# Side-chain changes in a minibinder against a ferritin/DPS domain protein

Target, a ferritin/DPS domain-containing protein from Bacillaceae: MQNQHLVDFLNQQIANVSVLHVKLQRYHWYAKGPYGYVIEQYTEDLHEQLDDIKKCLGKRVLAIGGRPIAVMSKFLQEATIKEAEADDEDYEVVKTMRHDYSQLAQEIKITGIPLAKRQEDDATAGLLVDILGKLEYEAIRLSKYLIDADR

Starting minibinder, 77 residues: NKDGYVSVEEFVKYVMKYLKKKGYDESDKYLMKMVKWYLKSVESAHEEDQGLITKEEFKEYVKSIKQIVKMYEEANQ

In silico complex, binder last:
């Protein structure tokens, strides 16, 4: 069975989403500056979205015969998304969030979707396409804040 | 190298040389994870064709590596 690369990719994304979820929780509590309240509200919505994405990824790993990562140390080990730094200024928080969403989108687009297609796994490819659209949209929303702040 | 083909091993060496030339090494842990994951994907794509990469594939893979490096560099600005 040639699904191991796909299982490993999906688990890396579970790790990324798990790290990002904790990162957004920090921003929810600590973000400050003119947009601090907006970040607080927005990260609450993003938490729900990331939780749903994580659940879908975990279900898909199970469905293709893999074992979802479910240990905190493994999330940190496997993630390409960095943990939050101590800079909680609203502009820096938004800049970091936008970058993280863009990086996840890139990894799905250039690695995940082609891998799923090569494995002829339409269900995984479809899931990854759906997740990609969500990540790209949130990255665009975050970019709008950065444009306003530059003015 | 052989009749317009490059082995996966030669491509991996090319990528590592490219990263070293830009000043990156194993201490750049997040970049290395991003790059190694992509390289594993390329290795997977060529398991059944004797690890041979066409000129068109090579160009596409190099473009992707450059995109990964650019993403990493943007995080450090």
């Amino acid at each position: 069975m040639q699904n191991q690369h796909l299982v490993d990719f999906l688990n890396q994304q579970i790790a990324n989403v798990s790290v990002l979820h904790v990162k957004l929780q920090r921003y929810h509590w600590y973000a400050k500056g003119p947009y601090g309240y907006v970040i607080e509200q927005y990260t609450e919505d993003l938490h729900e979205q990331l939780d749903d994405i994580k659940k879908c990824l975990g279900k898909r790993v199970l469905a293709i015969g893999g074992r979802p990562i479910a240990v905190m140390s493994k999330f940190l080990q496997e993630a390409t998304i960095k943990e939050a730094e101590a800079d909680d200024e609203d502009y820096e928080v938004v800049k970091t969030m936008r970058h993280d969403y863009s990086q996840l989108a890139q990894e799905i687009k250039i690695t995940g979707i082609p891998l799923a297609k090569r494995q002829e796994d339409d269900a995984t490819a479809g899931l990854l396409v759906d997740i990609l659209g969500k990540l790209e949209y949130e990255a665009i929303r975050l970019s709008k804040y950065l444009i306003d702040a530059d003015r | 190298n052989k009749d317009g083909y490059v082995s996966v091993e030669e491509f991996v060496k090319y990528v590592m040389k490219y990263l070293k030339k830009k000043g990156y090494d194993e201490s750049d842990k997040y970049l290395m994870k991003m790059v190694k994951w992509y390289l594993k994907s390329v290795e997977s794509a060529h398991e059944e064709d004797q690890g041979l990469i066409t000129k068109e594939e090579f160009k596409e893979y190099v473009k992707s590596i450059k995109q990964i490096v650019k993403m990493y560099e943007e995080a450090n600005q």

The site was mostly helical, taking in the target's His5 and Gln12, a stretch from Leu76 into the Ala79–Lys82 loop, and a face running from Lys95 to Gln119. The binder met it mainly with helices 2 and 3. All structures and binding effects here are model predictions, and experiments might show otherwise. Each round changed the template, meaning the best design so far, and was compared with it.

## Helices 2 and 3 along the target's helical face

Round 1. With Y38F in place, the target was predicted to be engaged less well than by the template. The binder's Tyr38, on helix 2, packed against the target's Ile110, and phenylalanine did too. The missing hydroxyl presumably mattered, but the contacts did not show how.

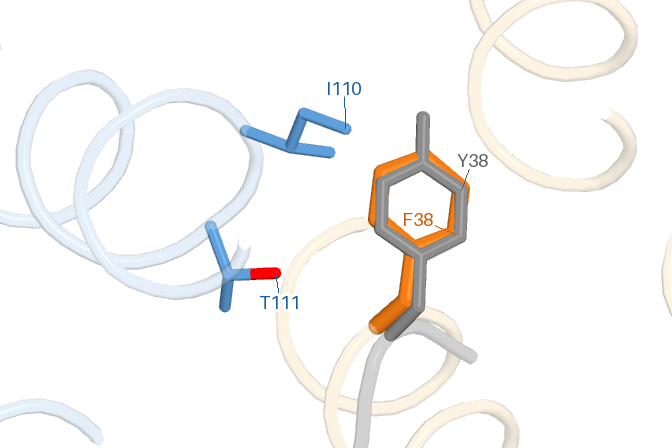
Y38F beside the target's Ile110 and Thr111, with the old side chain gray, the new one orange and target residues blue. In every panel, a dashed line is a polar contact in that particular model; the text follows the consensus of the predictions, so the two can differ.

Round 2. N1S+K40N+S44D+M71I was of interest because it greatly impaired predicted binding. The binder's Met71, on helix 3, had lain across the target's His99, Ser102, Gln103 and Gln106. The shorter, branched isoleucine kept a backbone hydrogen bond to His99 but packed only on the glutamines. Binder Asp44 formed a salt bridge with target Arg118, while binder Ser41 lost a hydrogen bond to that arginine. Binder Asn40 only grazed target His5, and position 1 made no steady contact. The new salt bridge evidently did not offset the losses.

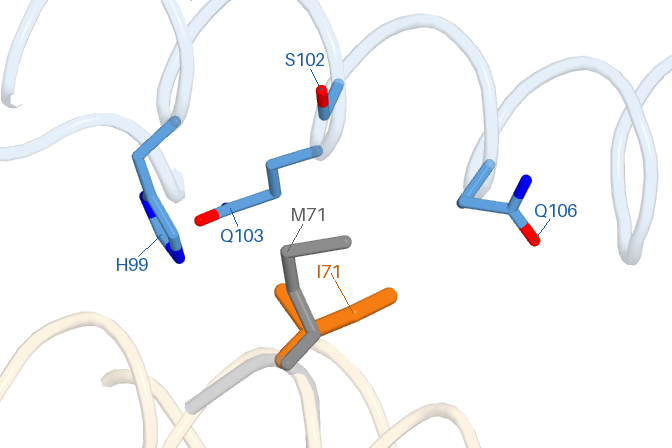
M71I with the target's His99, Ser102, Gln103 and Gln106.

Round 3. For E47D+I68M+M71F+N76S, the predicted call was much weaker binding. The model could not place this variant confidently. The binder's Glu47, in a loop, had hydrogen-bonded to target His5, while its Ile68 and Asn76 had only brushed the target. A shorter acid at 47 or a rigid ring at 71 might have fitted poorly, but the changes could not be separated.

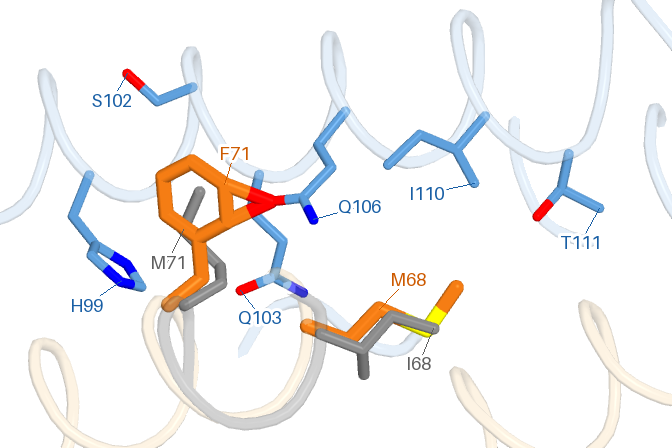
M71F and I68M with the target's His99, Ser102, Gln103, Gln106, Ile110 and Thr111.

Round 4. What K33L+M34I+E47A+M71R did to modelled binding was reduce it sharply. No reliable complex emerged. The binder's Lys33 had hydrogen-bonded to the backbone of target Gln77 and Ala79, which a leucine side chain cannot do. Binder Met34 had rested on target Thr80 and Gln103. The variant also removed the acid at 47 and put a charge at 71, leaving several plausible causes.

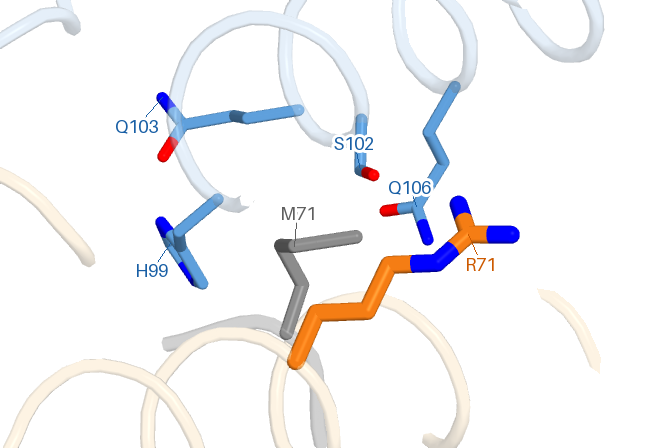
M71R, laid onto the template's pose, with the target's His99, Ser102, Gln103 and Gln106.

Round 5. With Y38D+K40Y+E74D+N76D in place, predicted engagement was far worse. The binding mode became uncertain. A small acid had replaced the binder's ring against target Ile110, probably a poor match for that nonpolar side chain. A ring had also replaced the lysine against target His5, while binder positions 74 and 76 had been only marginal contacts.

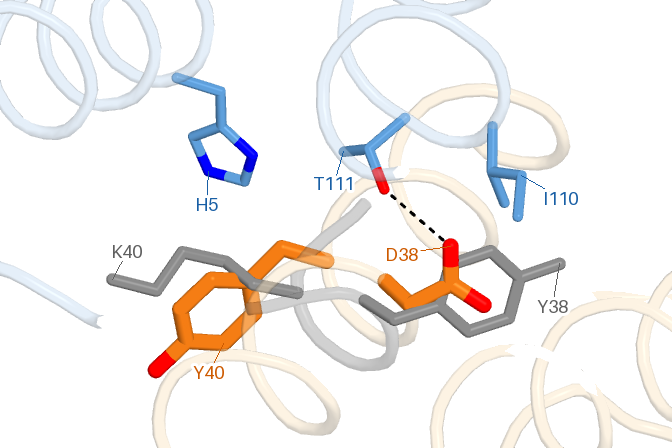
Y38D and K40Y with the target's His5, Ile110 and Thr111.

Round 6. I68K was notable for severely impairing predicted binding. The binder's Ile68 had scarcely touched target Gln106, yet this change alone left no dependable pose. So faint a contact did not explain the loss. A compact nonpolar residue there may have supported helix 3 or suited the surface near target Ile110.

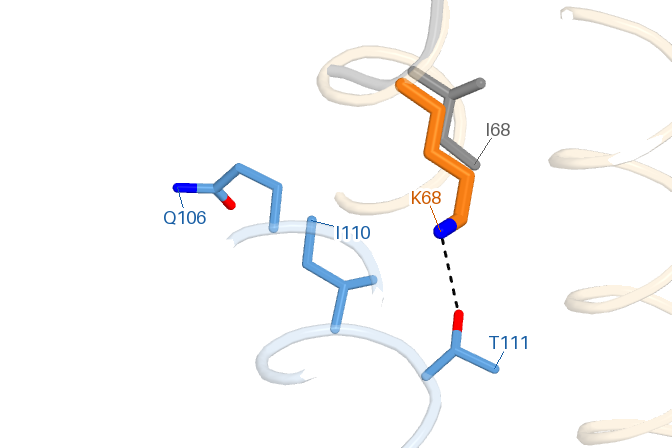
I68K with the target's Gln106, Ile110 and Thr111.

Round 7. The computed verdict on E47H+M71N+E74T was greatly weakened binding. Binder Asn71 packed only on target Gln106, giving up the rest of methionine's contacts, including the backbone hydrogen bond to target His99. Binder His47 and Thr74 made no steady contact, and binder Ser41 lost its hydrogen bonds to target Arg118. The interface had loosened at both ends, so no single change could be blamed.

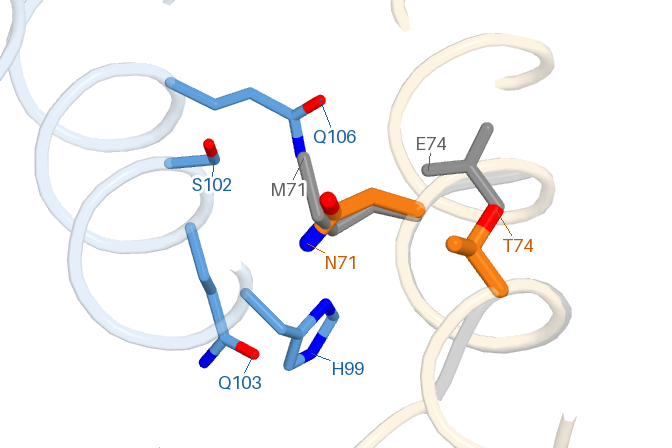
M71N and E74T with the target's His99, Ser102, Gln103 and Gln106.

## The target's loop and the surface around Ile110 and Arg118

Round 8. The effect of Y30D+K33M+S41N+S64W on predicted binding was a steep reduction. The variant had no trustworthy placement. It lacked the binder's Tyr30 ring, which had lain on target Thr80 and Lys82, and the Lys33 amine that bonded to the nearby target backbone. It also added bulk facing target Arg118 and Ile110, so lost contacts and crowding were both possible.

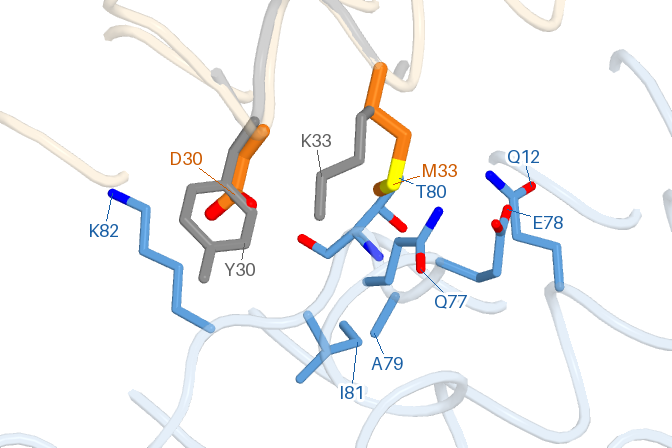
Y30D and K33M, laid onto the template's pose, with the target's Gln12 and Gln77 through Lys82.

Round 9. With S64N in place, the target was predicted to be engaged better. The binder's Ser64, on helix 3, had hardly reached target Ile110, whereas asparagine packed against it. The modest extra length probably closed a gap, even though the side chain stayed polar. This variant became the template.

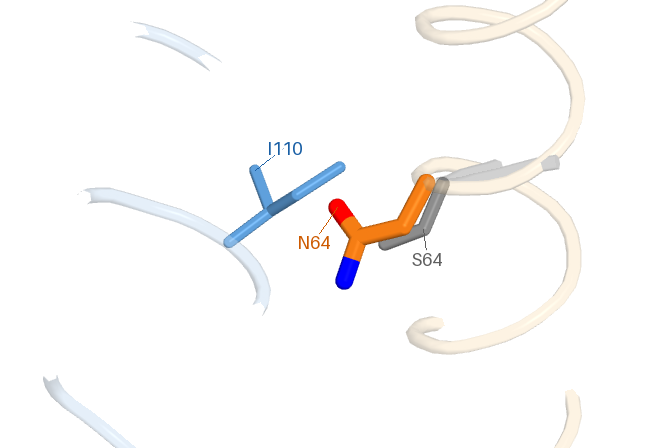
S64N with the target's Ile110.

Round 10. S41A+S44V+K55L+M71I merited a note because it impaired modelled binding. Binder Ile71 again lost packing on target His99 and Ser102, and binder Ala75 also left His99. Binder Ala41 gave up serine's hydrogen bonds to target Arg118, and binder Glu47 lost its bond to target His5. In return, binder Val44 added packing on target Leu115, binder Met34 reached target Glu107, and binder Lys40 settled on His5. Position 55 made no steady contact. The thinner coverage of His99 may have outweighed these gains.

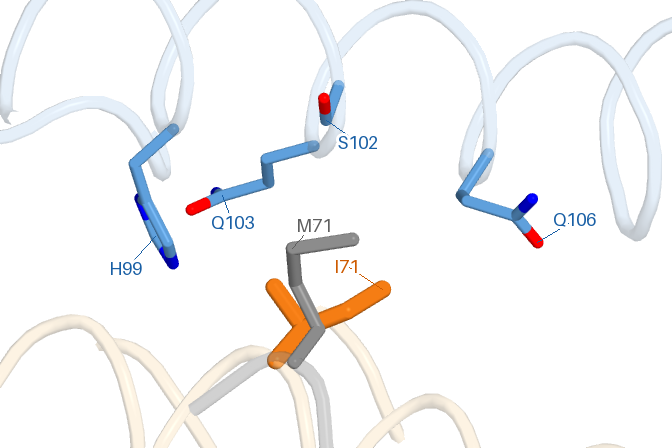
M71I with the target's His99, Ser102, Gln103 and Gln106.

Round 11. For Y30E+S41G+E47D+Q67K, the prediction was far weaker binding. No convincing complex was found. An acid had again replaced the binder's ring on the target loop, and glycine at 41 may have destabilized helix 2. The shorter acid at 47 and the new positive charge near target Gln106 and Ile110 could also have contributed.

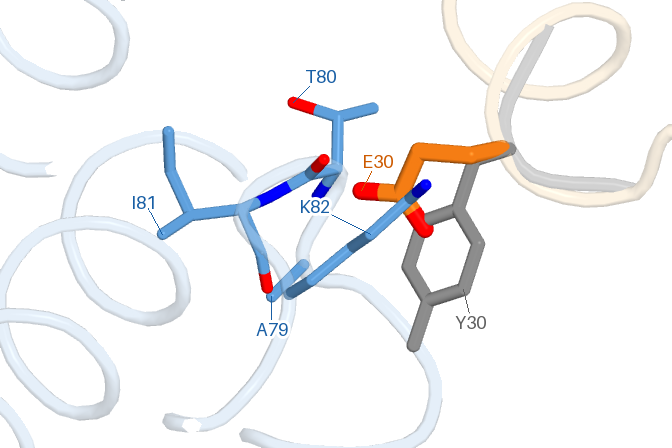
Y30E, laid onto the template's pose, with the target's Ala79, Thr80, Ile81 and Lys82.

Round 12. What K40N+S41A+Q67E did to predicted binding was improve it. Binder Glu67 made a backbone hydrogen bond to target Gln106, which glutamine had only skimmed. Binder Ala41 lost serine's side-chain bond to target Arg118 but kept the backbone one, and alanine generally favors helices. Binder Asn40 lightly touched target His5, where lysine by then had no steady contact. No change could be credited alone, and all three entered the template.

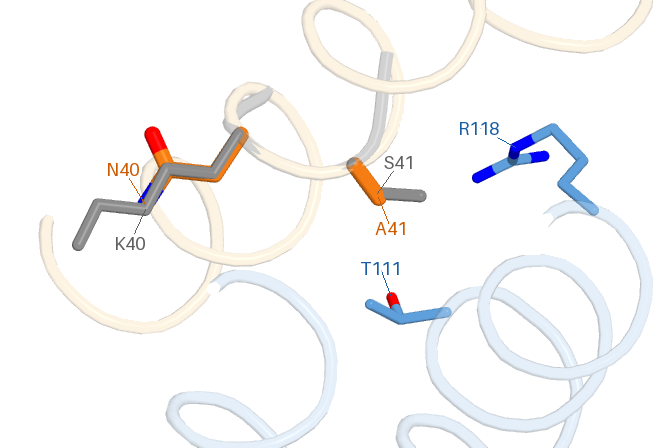
S41A and K40N with the target's Thr111 and Arg118.

## Helix 2 against the target's Leu76–Lys82 stretch

Round 13. With K33R in place, predicted engagement was about as good as the template's. Binder Arg33 kept lysine's hydrogen bonds to the backbone of target Gln77 and Ala79, added one to Leu76, and packed on Gln77. Backbone carbonyls suit either positive group, and the added contacts brought no clear benefit. Lys33 stayed.

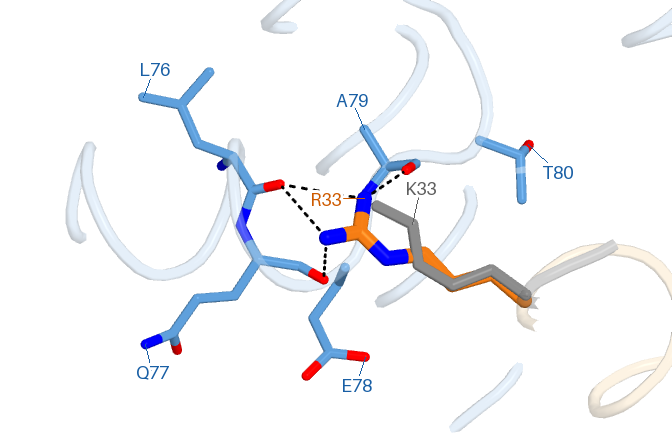
K33R with the target's Leu76, Gln77, Glu78, Ala79 and Thr80.

Round 14. K33Q+A45P+E47S+N64W deserved attention because it heavily impaired computed binding. Its position on the target was unresolved. Proline, replacing the binder alanine that packed on target Arg118, probably distorted helix 2. The variant also lost the charge at 33, shortened residue 47, and put a large ring where asparagine had fitted against target Ile110.

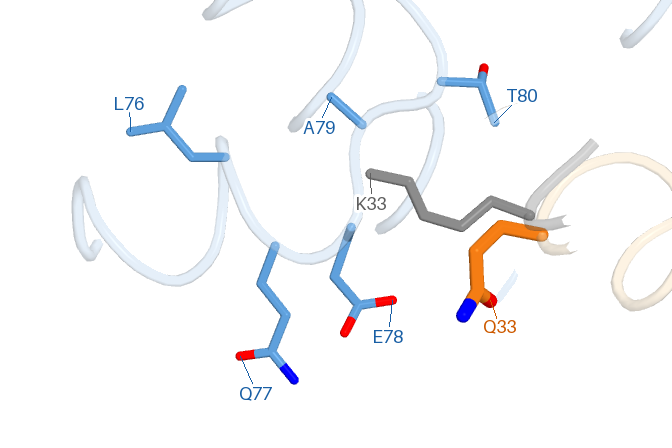
K33Q, laid onto the template's pose, with the target's Leu76 through Thr80.

Round 15. The predicted call for Y30H+W37A+S44V+A75G was improved binding. Binder His30 kept a ring on target Thr80 and Lys82. Binder Ala37 gave up tryptophan's packing on target Asp8, Phe9 and Gln12, and binder Glu47 lost its bond to target His5. However, binder Val44 covered both His5 and target Leu115, and binder Gly75 traded packing on target His99 for a backbone hydrogen bond. The binder's Lys33 gained packing on target Glu78 and Ala79, and its Tyr38 on target Thr111. Removing bulk may have let the helices settle closer, though no change was isolated. All four were carried forward.

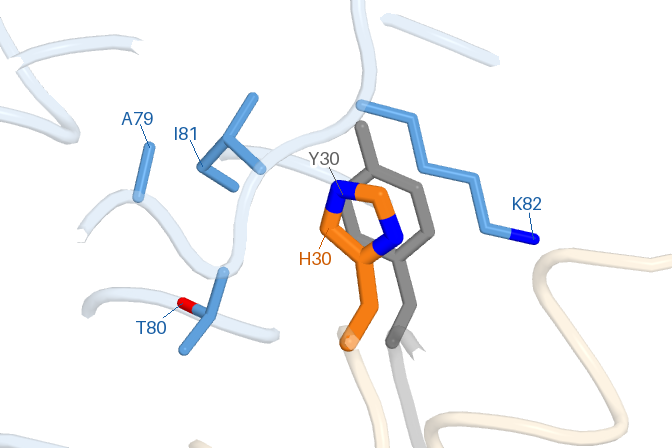
Y30H with the target's Ala79, Thr80, Ile81 and Lys82.

Round 16. What K33R did to predicted binding on this template was essentially nothing. Binder Arg33 again added a hydrogen bond to the backbone of target Leu76, and it packed on target Gln77 and Glu78 where lysine had packed on Glu78 and Ala79. The two bases appeared interchangeable, and lysine was kept.

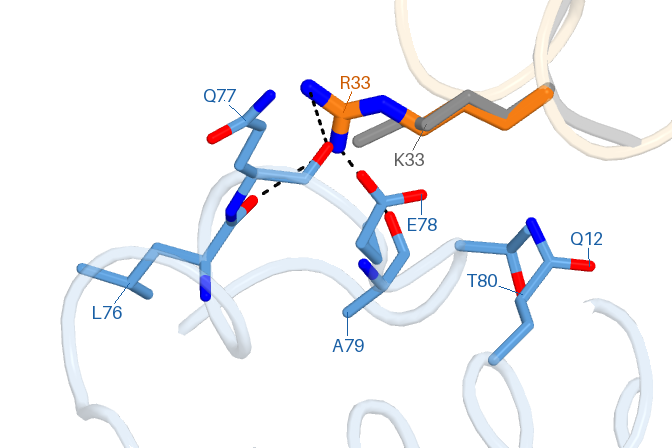
K33R with the target's Gln12 and Leu76 through Thr80.

## The whole interface

The best design came from round 15 and carried Y30H+W37A+K40N+S41A+S44V+S64N+Q67E+A75G. It was predicted to bind far better than the start, with a confidently modelled interface.

Final sequence: NKDGYVSVEEFVKYVMKYLKKKGYDESDKHLMKMVKAYLNAVEVAHEEDQGLITKEEFKEYVKNIKEIVKMYEEGNQ

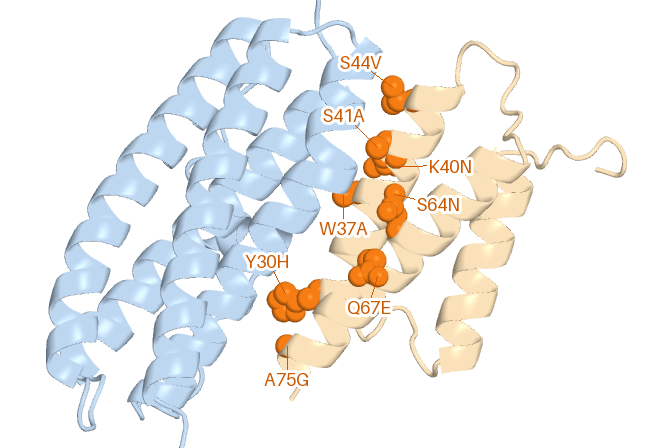
The final complex, with the target pale blue, the binder pale orange and side chains that differ from the start as orange spheres.

At the target's loop, the predictions favored a ring at binder position 30 against Thr80 and Lys82, and lysine or arginine at 33 for the neighboring backbone. The binder's Met34 on Thr80 and Gln103, and its Asn76 hydrogen bond to Lys82, completed that patch.

Around the target's Ile110, they favored binder Tyr38 with its hydroxyl, a medium-sized Asn64, and a nonpolar Ile68, the preferences best supported by single changes. Along target His99 to Gln106, the long, flexible binder Met71 carried the packing, flanked by backbone hydrogen bonds at Glu67 and Gly75. Every replacement of Met71 fared worse, though always alongside other changes. Binder Asn40 and Val44 covered target His5, with valine also reaching Leu115, and alanine sufficed at binder positions 37 and 41.

The predictions argued directly against Phe38 and Lys68 in the binder. On weaker, grouped evidence, they also disfavored acids at 30 or 38, neutral residues at 33, tryptophan at 64, and glycine at 41 or proline at 45 within helix 2.